A nanobody against a DUF7768 domain-containing protein from Anaerovibrio

A tryptophan, with its broad indole ring, is the most distinctive residue of the site considered here. It sits on a helix of the target, a DUF7768 domain-containing protein from Anaerovibrio, and the sequence used may be only one domain of that protein. The binder is a nanobody of 119 residues. All structures and all effects on binding described here come from computational prediction, and none from laboratory measurement.

Target sequence: MTKVYVASPLRGNIKANISKAQWYARFVMEVGYLPIAPHIYFTQFLRDYIPEERDKALEMNRELLAWCDQLWVFGSFISEGMRQEINFAKEAGMTIRYFTEELEEKHDI

Starting nanobody sequence: QVQLVESGGGLVQAGGTLKLSCAASGSISSFVMLAWYRQAPGKQRELVASILRGGFQNYADSVKGRFTISKDNAENTLYLRMNSLKPEDTAVYYCKALDFRPGELIDYWGQGTQVTVSS

The two are predicted to dock like this:
Amino acid sequence: MTKVYVASPLRGNIKANISKAQWYARFVMEVGYLPIAPHIYFTQFLRDYIPEERDKALEMNRELLAWCDQLWVFGSFISEGMRQEINFAKEAGMTIRYFTEELEEKHDI
Amino acid sequence: QVQLVESGGGLVQAGGTLKLSCAASGSISSFVMLAWYRQAPGKQRELVASILRGGFQNYADSVKGRFTISKDNAENTLYLRMNSLKPEDTAVYYCKALDFRPGELIDYWGQGTQVTVSS
Repeated sequence: MTKVYVASPLRGNIKANISKAQWYARFVMEVGYLPIAPHIYFTQFLRDYIPEERDKALEMNRELLAWCDQLWVFGSFISEGMRQEINFAKEAGMTIRYFTEELEEKHDI
Repeated sequence: QVQLVESGGGLVQAGGTLKLSCAASGSISSFVMLAWYRQAPGKQRELVASILRGGFQNYADSVKGRFTISKDNAENTLYLRMNSLKPEDTAVYYCKALDFRPGELIDYWGQGTQVTVSS
């Protein structure tokens, strides 16, 4: 089963961003892929505002991203963390797809 | 509210070809994804193929290279062309559409069409 890393913002309105990530993960599953959305999982037990806990989450995110087959990027805002994930995926030769928050695939990025 | 109606099922010999159609009561261009599922007797419903609004296609490993998903936005119809059919392809085939609404994803299902492949 193709593994898809779900990349979307966390910081800012964290509650709303987690809710959106849940929609994105559901969409990936409906397409027929395995969604990997660490920011909706790790935030269940790690606090992003605590530097040590954030650093641990980012480390675990990198391990999960390396395990995935594709990177799917959602939304118009690309955070620094997301930019690092995109750069990793490019260097690894992973398929990268970009979507709006309304799940329209973007083709001009 | 959108209704989906499948057609084109039937009995076919192994190695044969069928083309399934799924007619929508409204525009299919607004759906973020369209898909075909199947369910054999005593088995779970499984994804056969999916197509995104932008044209990206995905296939189950068991049908890859034999089946082709396509759509016609002008006719509001989803298709599944099935070549080199095998007895294990025998199932009820369902059309599915996935719609985006603020705060949720909503799916619509057809009633299904029977495909039977004789050895």

Residues are numbered sequentially along each chain, so the nanobody's numbers follow no antibody scheme. Its variable loops are CDR1, CDR2 and CDR3. Every mutation is in the nanobody, and each candidate is built on and compared with the working design, the best one so far. At first this is the starting sequence, which has no reliable modelled position on the target.

1. The first candidate carries p.Phe100Tyr, which adds a hydroxyl to an aromatic ring in CDR3. No contacts can be assigned to the original phenylalanine. With this mutation introduced, the predicted affinity of the nanobody for the target falls. The candidate has no dependable binding geometry either, so the structure cannot explain the decline, and the mutation is dropped.

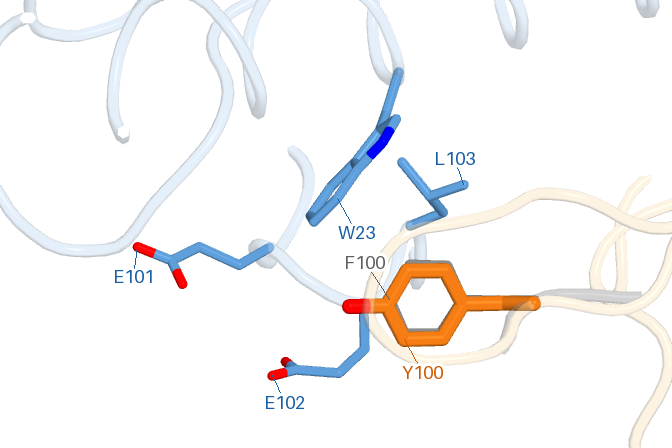
The p.Phe100Tyr site with target Trp23, Glu101, Glu102 and Leu103; in the close-ups the old side chain is gray, the new one orange and the target's residues blue. Each close-up shows one of several predicted models, with close polar atoms joined by dashes; only those that persist from model to model count as bonds in the text.

2. Two CDR3 mutations come together: p.Leu98Lys puts a positive charge in place of a hydrocarbon side chain, and p.Glu104Tyr replaces an acid with an aromatic ring. Neither original residue has known partners. Under this pair, modelled binding to the target is worse. The placement remains uncertain, and the loss cannot be divided between the two mutations. Neither is kept.

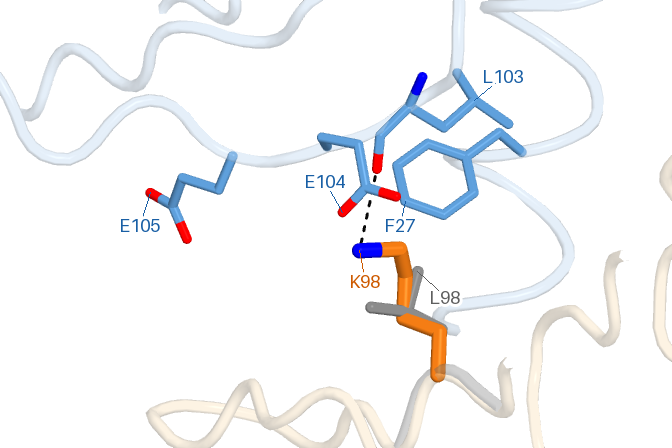
The p.Leu98Lys site with target Phe27, Leu103, Glu104 and Glu105, the old binder overlaid on the new pose.

3. In p.Asp107Asn, a CDR3 aspartate with no established contacts becomes an amide of nearly the same shape. The mutation appears detrimental to predicted binding. The lost negative charge may matter, but there is still no trustworthy complex in which to identify a partner for it. The aspartate stays.

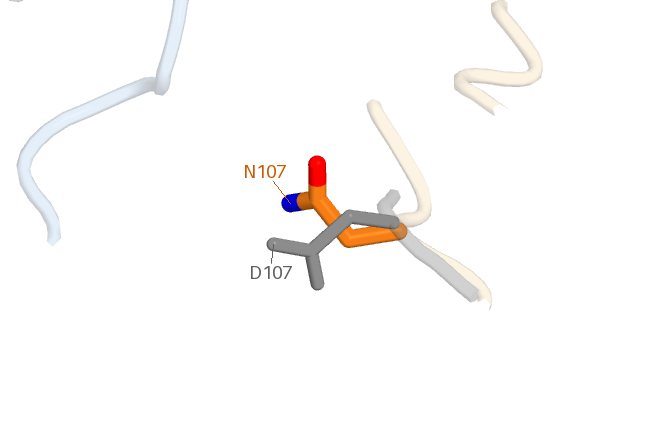
The p.Asp107Asn site, with the old binder overlaid on the new pose and no target residue near enough to draw.

4. The mutation p.Leu105Tyr exchanges a branched aliphatic side chain in CDR3, its contacts likewise undefined, for a ring tipped with a hydroxyl. With tyrosine introduced, the computed affinity drops. The nanobody again finds no settled position, so no contact accounts for the result, and the leucine is retained.

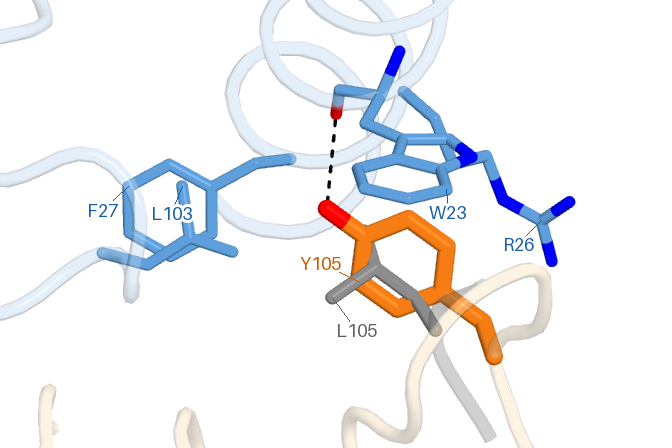
The p.Leu105Tyr site with target Trp23, Arg26, Phe27 and Leu103.

5. In CDR2, p.Leu52Gly removes a side chain that has no assignable partners. Under this mutation, binding is predicted to be worse. Glycine offers less nonpolar surface and makes a backbone more flexible, and either could be costly, though the model is too uncertain to say. The starting sequence remains the working design.

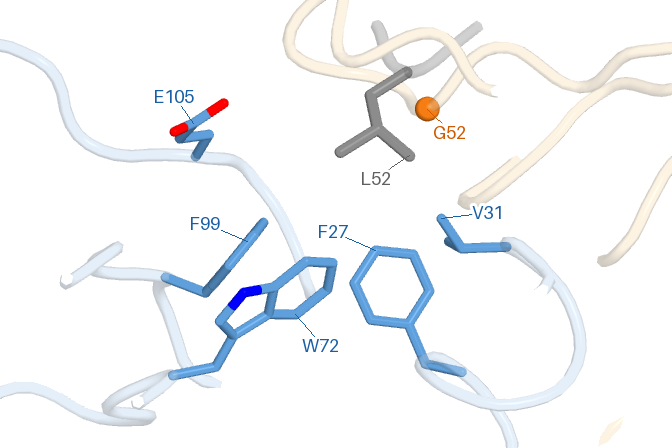
The p.Leu52Gly site with target Phe27, Val31, Trp72, Phe99 and Glu105.

6. The mutation p.Leu105Phe places an unsubstituted aromatic ring in CDR3, where the leucine still has no defined contacts. It appears strongly beneficial to predicted binding, and the candidate becomes the working design. The complex now has a credible geometry, with the nanobody's Phe105 resting against Trp23, Arg26 and Phe27 of the target helix and Leu103 of a target loop. A flat ring suits such surroundings, since it can meet both aromatic neighbours and the long arm of an arginine. Leucine presumably covers this patch less well. Tyrosine has the ring, but the result of candidate 4 suggests that its hydroxyl is hard to accommodate.

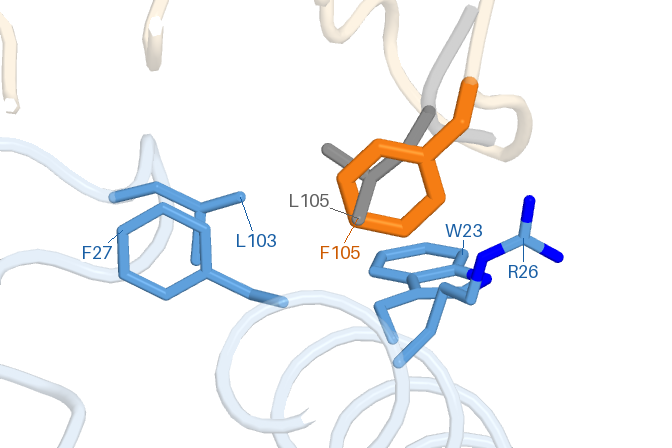
The p.Leu105Phe site with target Trp23, Arg26, Phe27 and Leu103.

7. This candidate combines p.Val32Arg in CDR1, p.Ser50Glu and p.Arg53Asp in CDR2, and the reversion p.Phe105Leu. In the working design, Val32 lies against target Phe27 and Leu103, Ser50 hydrogen-bonds to the backbone of target Val31, Arg53 forms a salt bridge with target Glu104, and Phe105 covers the patch around Trp23. With these mutations introduced, predicted affinity falls steeply. The defined binding geometry is lost, and the set is discarded. Each mutation is suspect: a charge enters a nonpolar contact, a small hydrogen-bonding residue becomes a longer acid, an acid replaces the partner of a glutamate, and the ring disappears. Their shares cannot be separated.

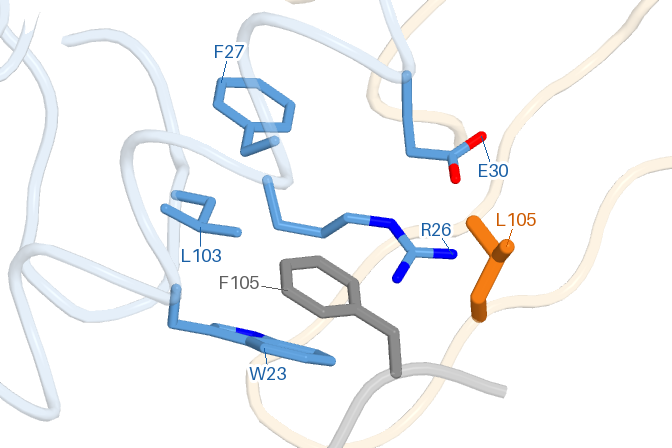
The p.Phe105Leu site with target Trp23, Arg26, Phe27, Glu30 and Leu103.

8. In CDR1, p.Met33Val shortens a flexible side chain that leans on target Glu30. Under this mutation, modelled binding is essentially unaffected. The valine keeps the contact with Glu30 and also touches target Phe27, which suggests that either nonpolar residue serves and that an added contact need not bring a gain. The working design keeps its methionine.

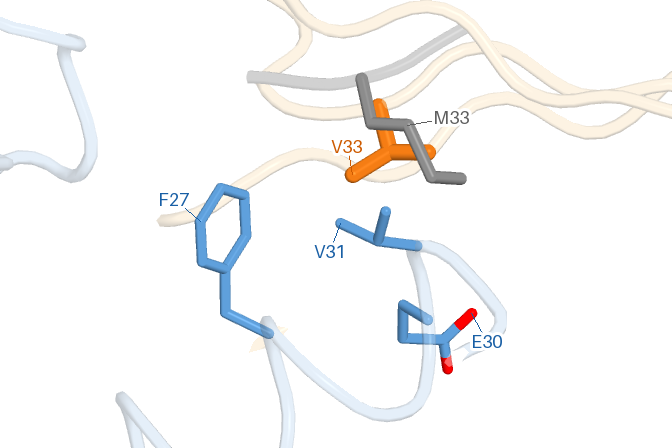
The p.Met33Val site with target Phe27, Glu30 and Val31.

9. The mutations here are p.Leu52Asn and p.Phe56Tyr in CDR2, with p.Leu98Tyr and p.Phe105Ile in CDR3. Beforehand, Leu52 meets target Phe27 and Phe99, Phe56 meets target Tyr33 and Arg97, Leu98 touches target Glu30, and Phe105 occupies its aromatic patch. The combination appears highly detrimental to predicted binding and is rejected. No reliable interface survives. A polar amide between two phenylalanines and the loss of the ring at position 105 are both plausible causes, although neither is tested alone here.

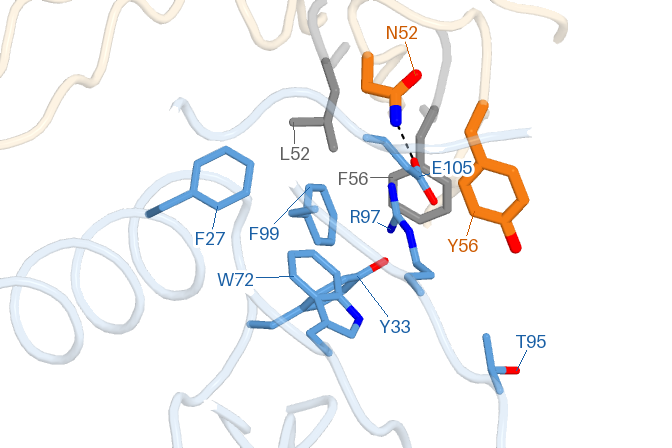
The p.Phe56Tyr and p.Leu52Asn sites with target Phe27, Tyr33, Trp72, Arg97, Phe99 and Glu105.

10. This candidate carries p.Arg53Lys, p.Phe56Tyr, p.Leu98Ile and p.Phe105Tyr, all chemically conservative. The original residues engage, respectively, target Glu104, Tyr33 and Arg97, Glu30, and the patch around Trp23. With the set introduced, computed affinity drops sharply. The nanobody can no longer be placed with confidence, and the working design stands. The hydroxyl at position 105 is a reasonable suspect in view of candidates 4 and 6, but the other mutations may contribute.

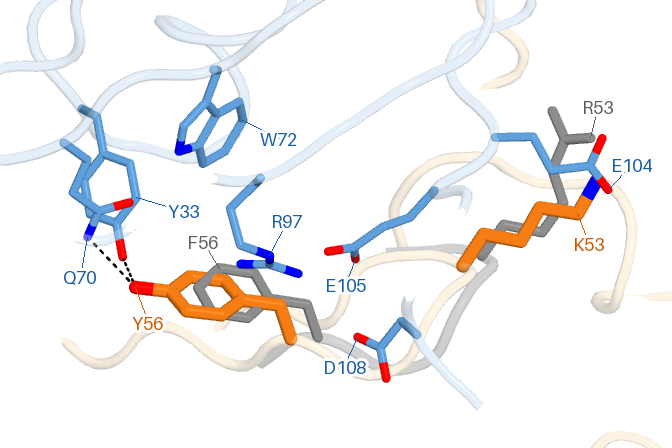
The p.Phe56Tyr and p.Arg53Lys sites with target Tyr33, Trp72, Arg97, Glu104 and Glu105.

11. In CDR3, p.Gly103Phe is paired with p.Phe105Tyr. The glycine only grazes target Trp23, while Phe105 contacts Trp23, Arg26, Phe27 and Leu103. Under these mutations, predicted binding is much worse. The model gives no dependable arrangement, and both are dropped. A bulky side chain at position 103 could crowd the tryptophan or distort the loop, but tyrosine at 105 is common to this candidate, candidate 4 and candidate 10, and may be enough to explain the loss.

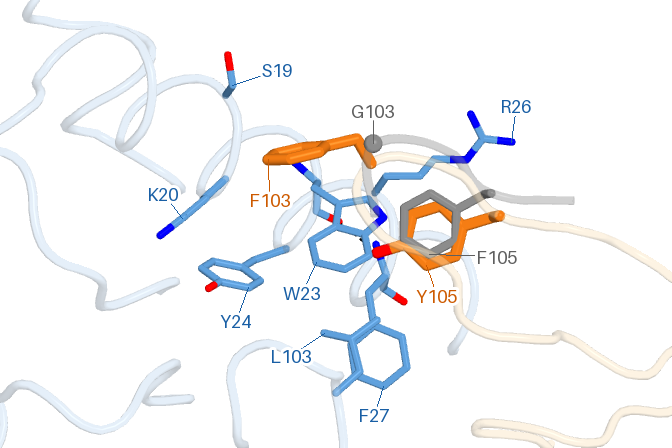
The p.Phe105Tyr and p.Gly103Phe sites with target Lys20, Trp23, Tyr24, Arg26, Phe27 and Leu103.

12. The mutation p.Phe100Trp enlarges a CDR3 ring that lies against target Trp23, Glu102 and Leu103. It appears severely detrimental to modelled binding and is not kept. The tryptophan touches the same target residues, and the nanobody's Phe56 even gains a contact with target Trp72, so the contacts do not explain the decline. Since tyrosine also did worse in candidate 1, one inference is that this position has little tolerance for a ring larger or more polar than that of phenylalanine.

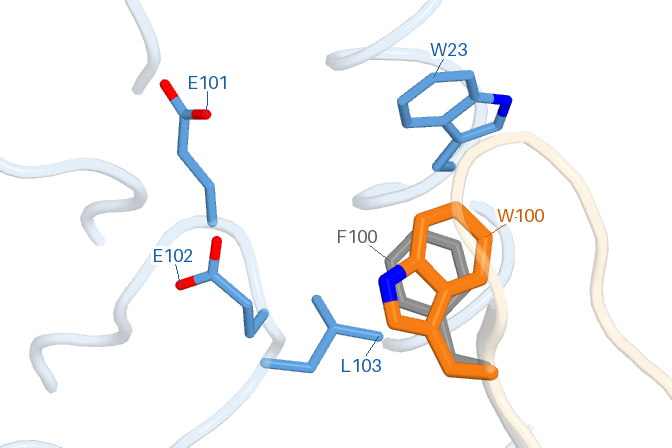
The p.Phe100Trp site with target Trp23, Glu101, Glu102 and Leu103.

13. This candidate joins p.Met33Val to p.Arg53Lys, p.Gly54Ser and p.Phe56Tyr in CDR2. Met33 touches target Glu30, Arg53 pairs with target Glu104, Gly54 has no lasting contact, and Phe56 lies on target Tyr33 and Arg97. With these mutations introduced, predicted affinity rises, and all pass into the working design. Val33 again reaches Phe27 as well as Glu30, while Lys53 keeps the salt bridge and also lies along Glu104. Ser54 touches and hydrogen-bonds to target Glu105, and Tyr56 keeps its packing while adding a hydrogen bond to Tyr33. The nanobody's Lys96 also comes near target Arg26, a potentially repulsive pairing. The new hydroxyls, each with a polar partner, offer a likely explanation, but only the valine has been tested alone, and it was neutral. Lys53 and Tyr56 are evidently tolerable together, which directs suspicion in candidate 10 toward its CDR3 mutations.

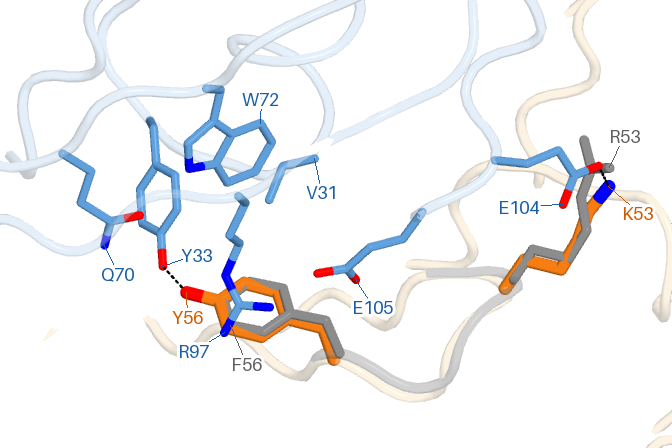
The p.Phe56Tyr and p.Arg53Lys sites with target Val31, Tyr33, Trp72, Arg97, Glu104 and Glu105.

14. In p.Pro102Gly, a rigid CDR3 residue with no persistent target contact becomes the most flexible one. Under this mutation, computed binding is better, and the glycine is carried forward. Gly102 has no steady contact either, but the neighbouring Gly103 now makes a backbone hydrogen bond to target Trp23. Removing the proline ring probably lets the loop adopt a shape that permits this bond.

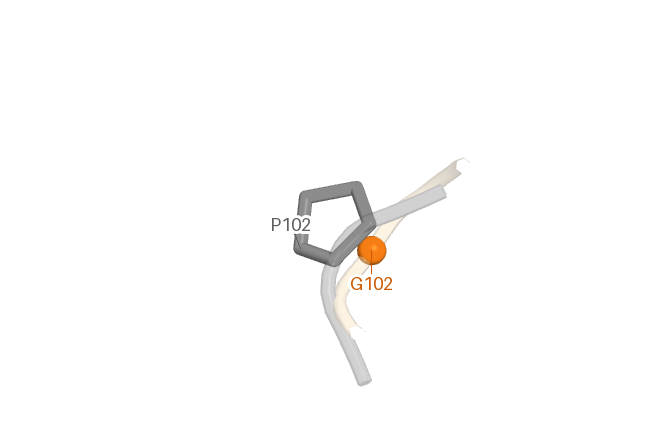
The p.Pro102Gly site, with no target residue near enough to draw.

15. The mutations p.Gln57Thr in CDR2 and p.Asp99Glu in CDR3 alter residues that make no consistent contact with the target. The pair appears beneficial to predicted binding and enters the working design. Neither new side chain engages the target steadily, so direct contacts do not account for the gain. An effect on loop shape is possible, and either mutation could be responsible.

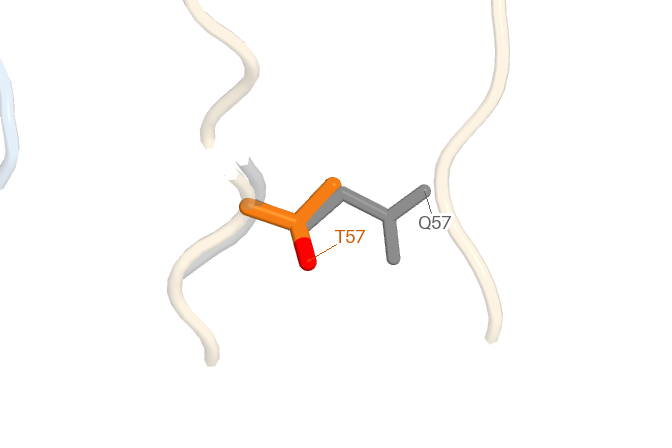
The p.Gln57Thr site, with no target residue near enough to draw.

16. The mutation p.Phe100Leu substitutes a smaller, aliphatic side chain for the CDR3 ring that contacts target Trp23, Glu102 and Leu103. With leucine introduced, modelled affinity falls greatly, and the phenylalanine is retained. Leu100 reaches only Leu103, and the nanobody's Phe105 loses its contact with target Phe27. The ring at position 100 thus seems both to span its own patch and to help seat Phe105. Together with the tyrosine and tryptophan results, this suggests a close requirement for size and shape.

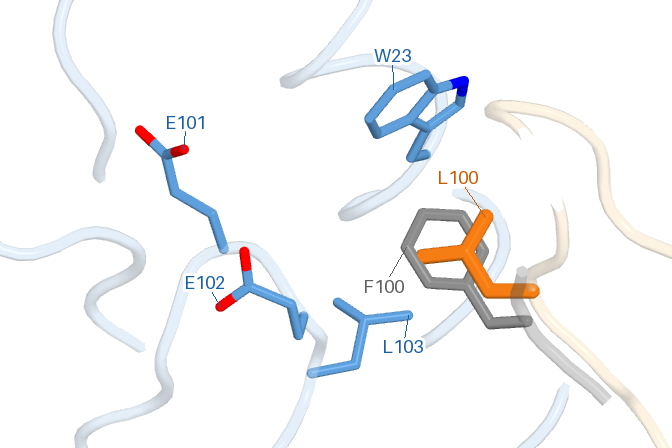
The p.Phe100Leu site with target Trp23, Glu101, Glu102 and Leu103.

The best design overall is candidate 15, which has a confidently modelled interface and is predicted to bind far better than the starting nanobody. It carries p.Met33Val, p.Arg53Lys, p.Gly54Ser, p.Phe56Tyr, p.Gln57Thr, p.Asp99Glu, p.Pro102Gly and p.Leu105Phe.

Final nanobody sequence: QVQLVESGGGLVQAGGTLKLSCAASGSISSFVVLAWYRQAPGKQRELVASILKSGYTNYADSVKGRFTISKDNAENTLYLRMNSLKPEDTAVYYCKALEFRGGEFIDYWGQGTQVTVSS

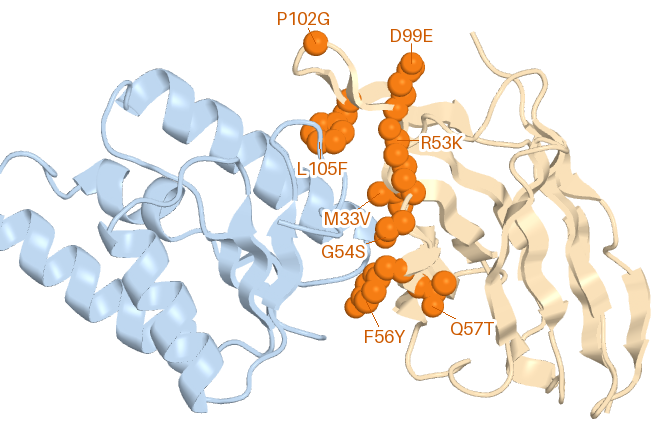
The whole final complex, with the target pale blue, the nanobody pale orange and the side chains that differ from the start shown as orange spheres.

Above all, the predictions favor phenylalanine at nanobody positions 100 and 105, both against target Trp23 and Leu103, with Phe105 also reaching Arg26 and Phe27. Between them, glycine at 102 is preferred to proline, and Gly103 supplies a backbone hydrogen bond to Trp23. Nonpolar side chains complete the packing: Val32, Val33 and Leu52 around target Phe27, and Leu98 against target Glu30.

Around this core, the favored design matches the target's polar groups, although the evidence comes mostly from combined mutations or modelled contacts alone. Lys53 pairs with target Glu104, Ser54 bonds to Glu105, and Tyr56 bonds to Tyr33 while lying against Trp72 and Arg97. Ser50 and Asn58 bond to the backbone of target Val31, and Asn58 also to Tyr33. Lys96 and Asp107 form salt bridges with target Glu30 and Arg26, respectively, though each also lies near a like charge.

The predictions weigh against tyrosine or an aliphatic residue at 105, against tyrosine, tryptophan or leucine at 100 and, less firmly, against removing the side chain at 52 or the charge at 107. They favor hydroxyls in CDR2, where the target offers hydrogen-bond partners, and plain phenyl rings where CDR3 meets the target's tryptophan.